The target is nucleoside triphosphate pyrophosphatase from Hyphomicrobiales.

Target sequence: MSLWRLPEPLILASGSSVRRQLLTNAGIPVDVHPANIDERAIEKSASDLSPPQLAARLAHAKGEHVAQQFPSRVVLAADQTMACGDRVYHKPTDLAAAHAQITSLLGRTHELHAAIALFANGRCVFEGCETARLTMRDATPDFVGRYLDLAGEKVFTSVGGYQLEGIGVQLFEKIEGDYFTILGLPLLPLLKFLQSKQYVVA

Starting nanobody, numbered sequentially along the chain: EVQLVESGGGQVETGGSLRLSCQASGSISDLKIIAWFRQRPGKEREFVATIPSDGSSSTYGSSVKGRFTISRDNAKSTVYLQMNSLKPEDTAVYYCYAYRSGESSWGQGTQVTVSS

The two are predicted to dock like this:
């Protein structure tokens, strides 16, 4: 007996192993079909959007692309943007970039915006965007070097260069917001919608 | 521990250029991180530029991007910071930084003063 009520798994239009794990841990079976869209082109064409609006636009575009391929399935897409002040951050490409990014965030508060879009019958039926605010402690470039040495290559898979569920928690003084939102999926609003549609046992 | 010695600081007018050098006591080829930081008057030390060990894409602080260029010469164990289009807000002590396997190293700093 499963809490998931549909005959086929939820399609996840994301290559994120963290998002997949969050859903499967919550008892939602998942088929992964990452969207193949040009996110940089969308970002450039939407240069006037705020970080949360950009996350929502990208989540919608990913979901729309995959939903056209699977019109009879329920499709979930997600995106996450990170901002501190006027600067938008992306996944670091190497250790030096990760060190520079994290060092620029020390002692400051940054925002993570996690957006989702859900498609059913080829149409968007739900959109949501949740924000978390994270304050990094006053640490040193010396500590950041040691942190990255211990954290390893997984830092390159996350915007901001940290994984809160691991040793990345050592970077922070204060966390305001939902844990799942920080990990890249506003899971609680999603579950509430799924329950309202009887996709999940209410 | 790697010893780092900066040089090339000095006084220059707005719009001018300077080239900083950071001489390392040993090979820089196996340093995991090598970077320039600066400390402006009354401010905390801030990131300026870094260059990956393989010499690929360098990363810059937003206030210096497009004006500063970091480079490295592994044969001379030296890292450079070419500073162009200097502004009064670039006045700071500039520090060379390196990280190797659990240990950080800092130079003593070199003063850059940009006059109006």
């Amino acid at each position: 007996m499963s809490l998931w009520r549909l005959p086929e798994p939820l399609i996840l239009a994301s290559g994120s192993s963290v998002r997949r794990q969050l859903l499967t841990n919550a008892g939602i079976p998942v088929d992964v079909h990452p969207a193949n869209i040009d996110e940089r082109a969308i970002e450039k064409s939407a240069s006037d959007l705020s970080p949360p609006q950009l996350a929502a636009r990208l989540a919608h575009a990913k979901g729309e692309h995959v939903a056209q391929q699977f019109p009879s399935r329920v499709v979930l897409a997600a995106d996450q943007t990170m901002a501190c002040g006027d600067r938008v951050y992306h996944k670091p490409t190497d250790l030096a970039a990760a060190h520079a990014q994290i060092t620029s965030l020390l002692g400051r508060t940054h925002e993570l915006h996690a957006a989702i879009a859900l498609f059913a019958n080829g149409r968007c039926v739900f959109e949501g965007c949740e924000t978390a605010r994270l304050t990094m402690r006053d640490a040193t470039p010396d500590f950041v070097g040691r942190y990255l040495d211990l954290a390893g290559e997984k830092v390159f898979t996350s915007v901001g260069g940290y994984q809160l569920e691991g040793i990345g928690v050592q970077l922070f003084e204060k966390i305001e917001g939902d844990y799942f939102t920080i990990l890249g999926l506003p899971l609680l609003p999603l579950l509430k919608f799924l329950q309202s549609k009887q996709y999940v046992v209410a | 521990e790697v010893q780092l010695v900066e040089s090339g600081g000095g006084q220059v007018e707005t719009g001018g250029s300077l080239r900083l050098s950071c001489q390392a006591s040993g090979s820089i080829s196996d340093l995991k991180i090598i970077a320039w930081f600066r400390q402006r008057p009354g401010k905390e030390r801030e990131f300026v530029a870094t260059i990956p060990s393989d010499g690929s894409s360098s990363t810059y602080g937003s206030s210096v991007k497009g004006r500063f260029t970091i480079s490295r010469d592994n044969a001379k164990s030296t890292v450079y910071l070419q500073m162009n289009s200097l502004k009064p807000e670039d006045t700071a002590v500039y520090y060379c930084y390196a990280y190797r396997s659990g240990e950080s190293s800092w130079g003593q700093g070199t003063q850059v003063t940009v006059s109006s």

All structures and outcomes here are computed predictions, so experiments might tell a different story.

If the binder takes I to V at position 33 and S to N at 104, does binding suffer? Yes, predicted binding suffers badly, and the model cannot place the binder reliably. In the parent, the best design so far, I33 rests against target L95 and H99, and S104 against target D142. The shorter valine may loosen that fit, though either mutation could be responsible.

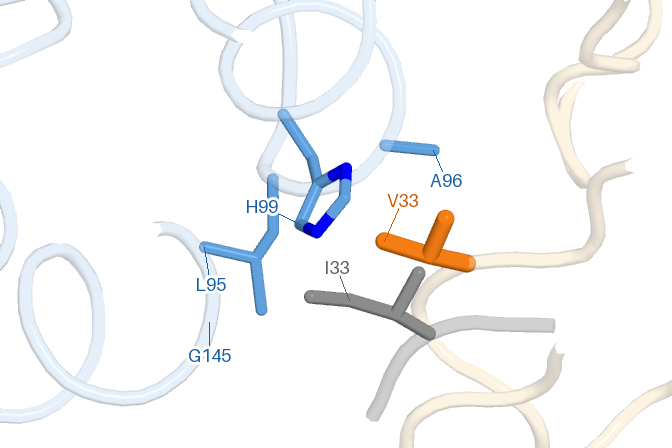
I to V at position 33 near target L95 and H99, with the old side chain gray, the new one orange and target residues blue. Each close-up shows one of several predicted models, with close polar atoms joined by dashes; the description keeps to bonds found in a majority of the models.

Do Y to R at position 97, Y to H at 99 and S to N at 104 improve affinity? No, predicted affinity drops sharply. The parent's Y97 lies against target H99 and P141, hydrogen bonding to the proline's backbone. Its Y99 covers target G145, R146 and D149, hydrogen bonding to the aspartate. Replacing both tyrosines probably disrupts this broad packing.

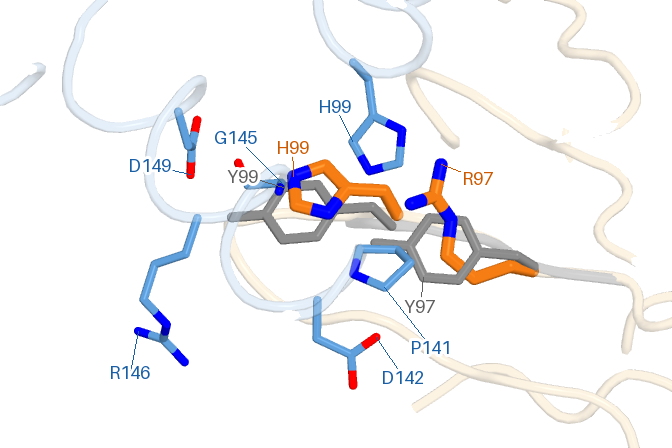
Y to R at position 97 and Y to H at 99, overlaid on the parent's pose near target P141 and D149.

Do I to L at position 33, Y to H at 99 and G to H at 102 make binding better? No, it is predicted to be far worse. Histidine at 99 may not reach target D149 as tyrosine does. Bulk at 102 could also disturb the parent's backbone hydrogen bond to target R146.

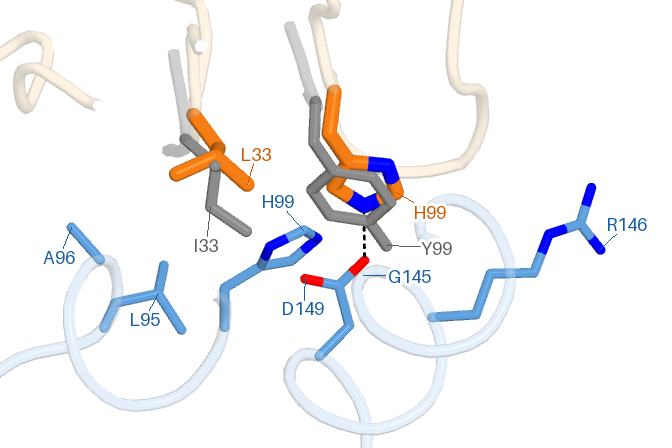
I to L at position 33 and Y to H at 99, near target L95, H99 and D149.

Is binding raised by T to K at position 50, Y to R at 97 and Y to M at 99? It isn't; predicted binding falls steeply. The parent's compact T50 sits against target A96, where lysine may be too long, and flexible chains replace both tyrosine rings.

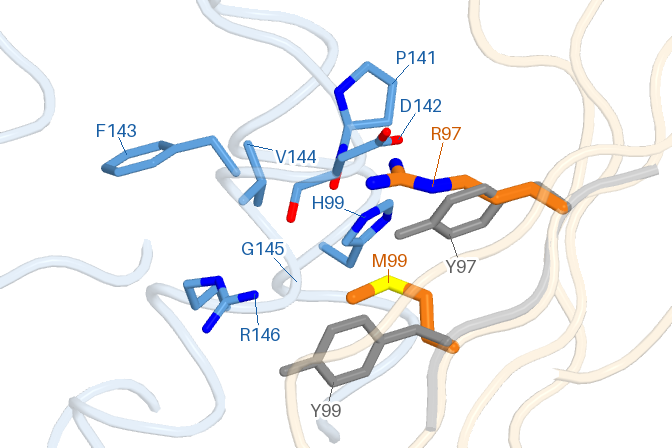
Y to R at position 97 and Y to M at 99, overlaid on the parent's pose near target P141 and G145.

With S to E at position 57 and Y to R at 97, does binding suffer? Yes, the predicted loss is large. The parent's S57 only grazes target D94, but glutamate could be repelled there. Arginine, meanwhile, may substitute poorly for the ring against target H99 and P141.

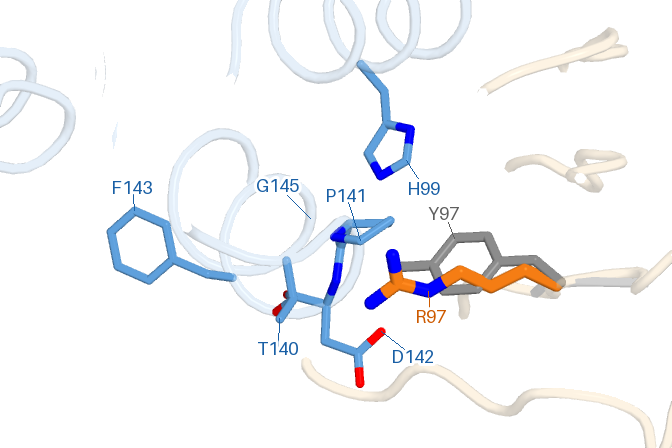
Y to R at position 97, overlaid on the parent's pose near target H99 and P141.

Does affinity improve with Y to L at position 97 and S to R at 104? No, modelled affinity drops greatly. Leucine is hydrophobic but cannot make tyrosine's hydrogen bond to target P141. Arginine might pair with target D142, yet could be too large for the space serine occupies.

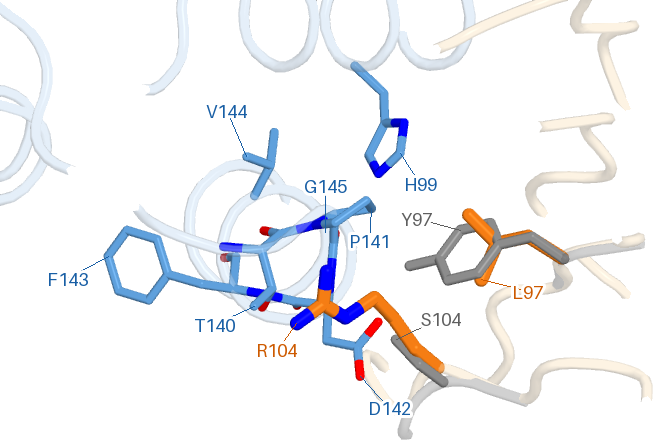
Y to L at position 97 and S to R at 104, overlaid on the parent's pose near target P141 and D142.

Do D to S at position 54 and S to T at 101 make the nanobody bind better? Yes, predicted binding goes up, and this becomes the parent. The contacts do not explain why: before and after, binder position 54 has no consistent partner, and 101 only brushes target D149.

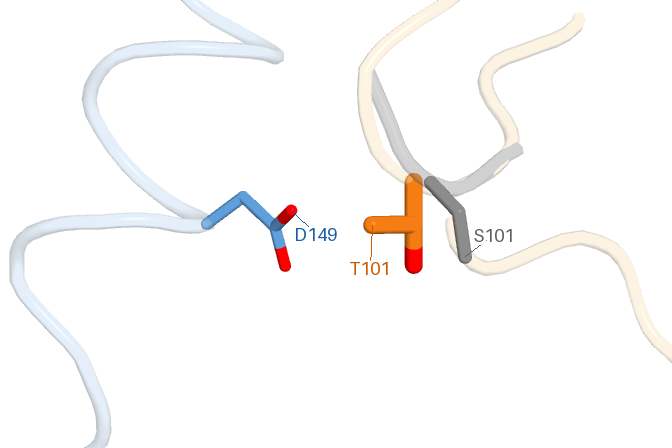
S to T at position 101, near target D149.

Do K to N at position 32, T to I at 59 and S to K at 104 raise binding? They don't; predicted binding is much lower. The parent's K32 touches target L95 and forms a salt bridge with D149, which neutral asparagine cannot keep. That loss may matter, as may lysine crowding target D142. The parent's T59 only skims target A97 and A100.

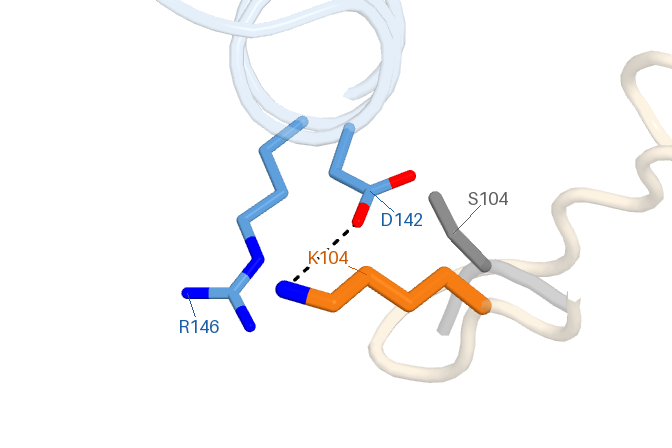
S to K at position 104, near target D142 and R146.

If a round brings Y to D at position 97 and T to G at 101, does binding suffer? Yes, severely, the model predicts. Aspartate gives up the ring against target H99 and P141 and brings negative charge near D142. This seems a likelier cause than losing T101's faint contact with target D149.

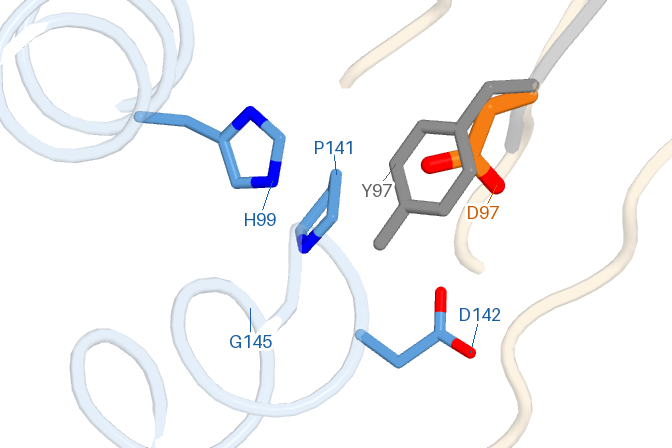
Y to D at position 97, overlaid on the parent's pose near target P141 and D142.

Is affinity improved by P to T at position 52 and Y to D at 99? No, computed affinity is far lower. The parent's P52 leans on target D94, and its Y99 hydrogen bonds to target D149. Aspartate at 99 probably sacrifices packing while setting one acid against another.

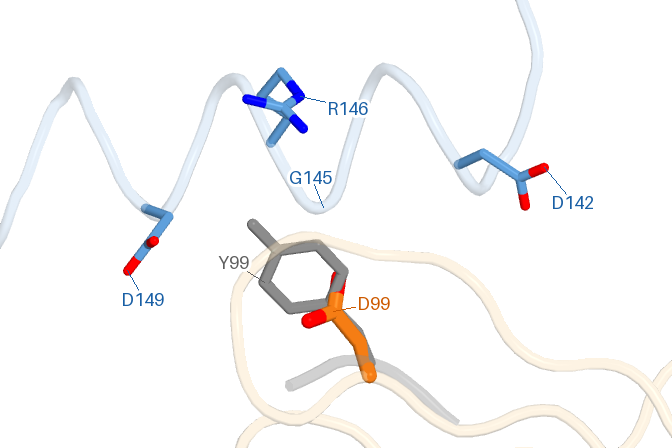
Y to D at position 99, overlaid on the parent's pose near target R146 and D149.

Is binding better with P to S at position 52 and T to Y at 59? Yes, predicted binding rises, and both mutations carry forward. Where threonine hardly reached, Y59 lies along target D94, A96 and A97 and hydrogen bonds to T93 and D94. This plausibly outweighs S52's lighter touch on target D94 and Y97's lost packing against target P141, although neither mutation is tested alone.

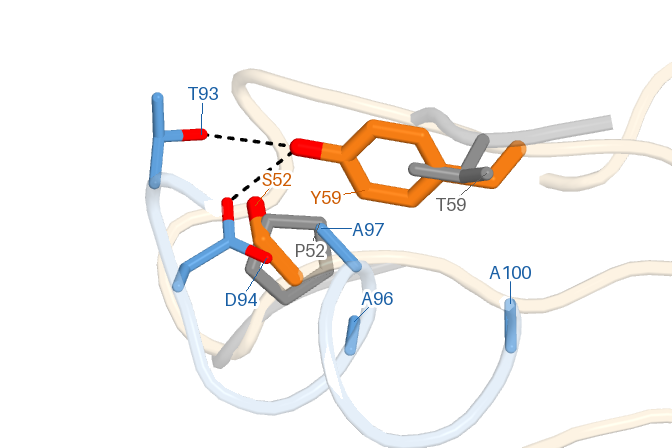
T to Y at position 59 and P to S at 52, near target T93, D94 and A96.

Do Y to E at position 97 and S to E at 104 raise binding? They don't; they greatly lower it in the model. The parent's ring against target H99 and its hydrogen bond to P141 are removed. Both new acids would also sit near target D142, which probably repels them.

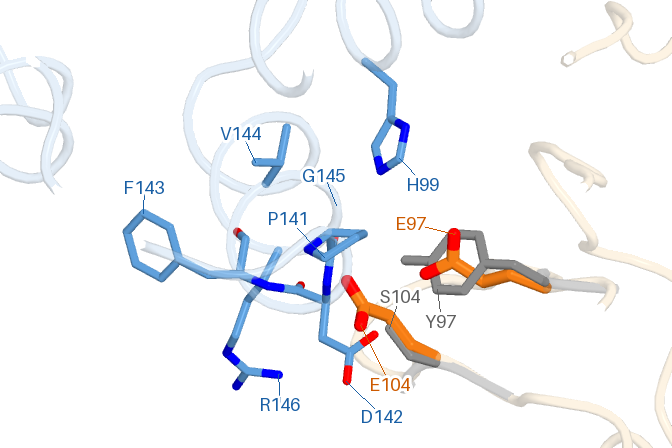
Y to E at position 97 and S to E at 104, overlaid on the parent's pose near target H99 and D142.

Given Y to W at position 97, T to S at 101 and G to A at 102, does binding suffer? No, predicted binding improves, making this the parent. W97 keeps contact with target H99, regains packing against P141, and hydrogen bonds to D142 instead of the P141 backbone. A102's backbone bonds to target D149 as well as R146, while the restored S101 still just grazes D149. These gains may together offset what is lost: binder F37's contact with target T103, and Y59's hydrogen bond to target T93.

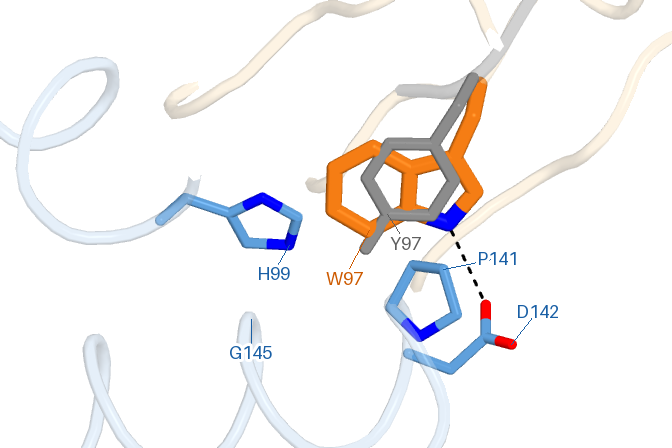
Y to W at position 97, near target H99, P141 and D142.

Do W to E at position 97 and S to L at 101 improve affinity? No, predicted affinity plunges. Binder position 101 is peripheral in the parent, so the likelier cause is trading the broad ring against target H99 and P141 for an acid beside D142.

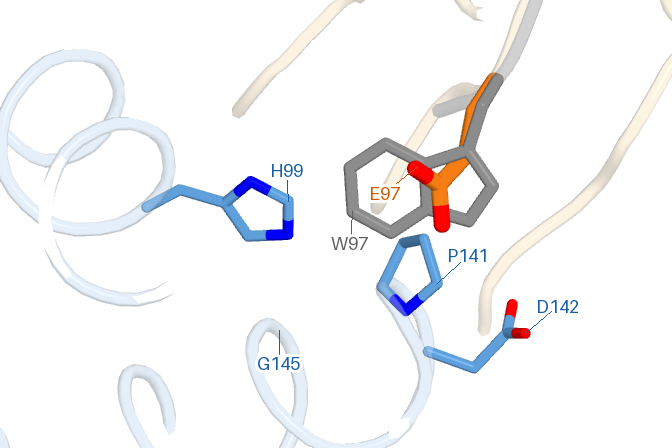
W to E at position 97, overlaid on the parent's pose near target P141 and D142.

Do I to P at position 33 and Y to T at 99 make binding better? No, it is expected to be much worse. Proline may distort the loop that meets target L95 and H99, and threonine is probably too short to span target G145, R146 and D149.

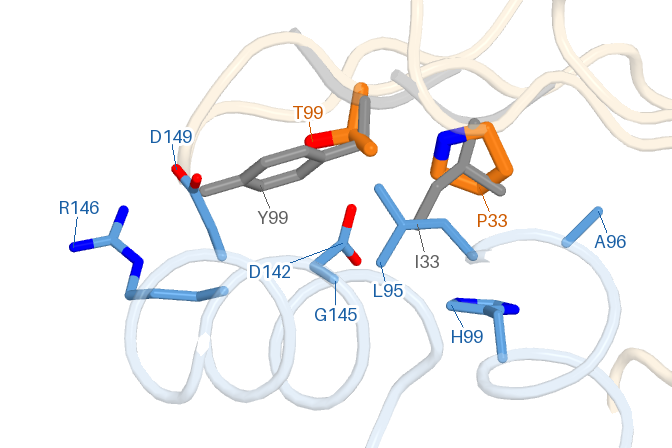
I to P at position 33 and Y to T at 99, overlaid on the parent's pose near target L95 and D149.

Is binding raised by I to D at position 33 and S to K at 52? It isn't; predicted binding falls heavily. Aspartate puts charge where isoleucine met the hydrophobic target L95, probably at a cost. Any attraction between the new lysine and target D94 fails to compensate.

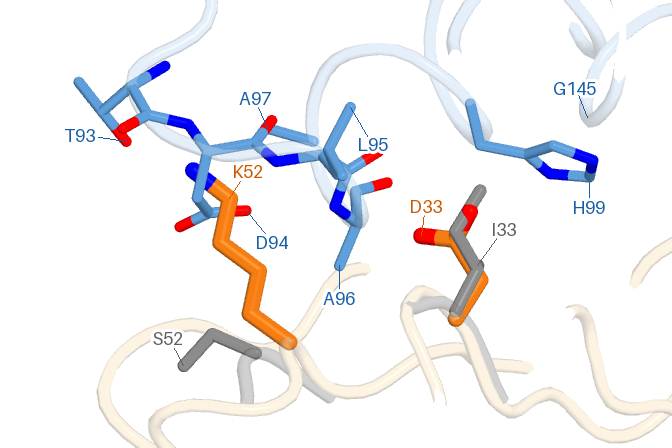
I to D at position 33 and S to K at 52, near target D94, L95 and H99.

The best design overall carries P to S at position 52, D to S at 54, T to Y at 59, Y to W at 97 and G to A at 102. It is predicted to bind far better than the starting nanobody.

Final sequence: EVQLVESGGGQVETGGSLRLSCQASGSISDLKIIAWFRQRPGKEREFVATISSSGSSSYYGSSVKGRFTISRDNAKSTVYLQMNSLKPEDTAVYYCWAYRSAESSWGQGTQVTVSS

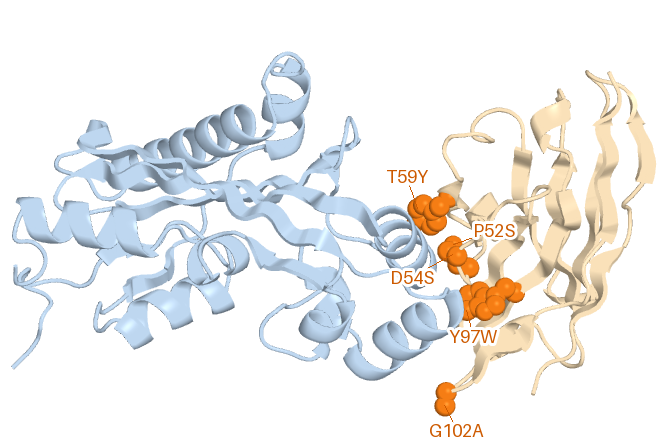
The final complex, with the target pale blue, the binder pale orange and side chains that differ from the start as orange spheres.

Every round combines mutations, and none of the losing variants yields a dependable bound structure, so preferences at single positions are inferences. The predictions favor aromatic side chains that both pack and hydrogen bond to the target's aspartates: binder Y59 with target D94, W97 with D142, and Y99 with D149.

Around these, they favor keeping the binder's hydrophobic support, with I33 against target L95 and H99, F47 against target A100 and T103, and F37 and W106 against target P141. They also favor a positive K32 beside target D149 and small residues at binder positions 50, 102 and 104. They disfavor losing the large rings at 97 and 99, replacing I33, and adding acids near the target's aspartates. Opposite charge alone is no remedy, since the variants with lysine or arginine at 104, beside target D142, also fare much worse.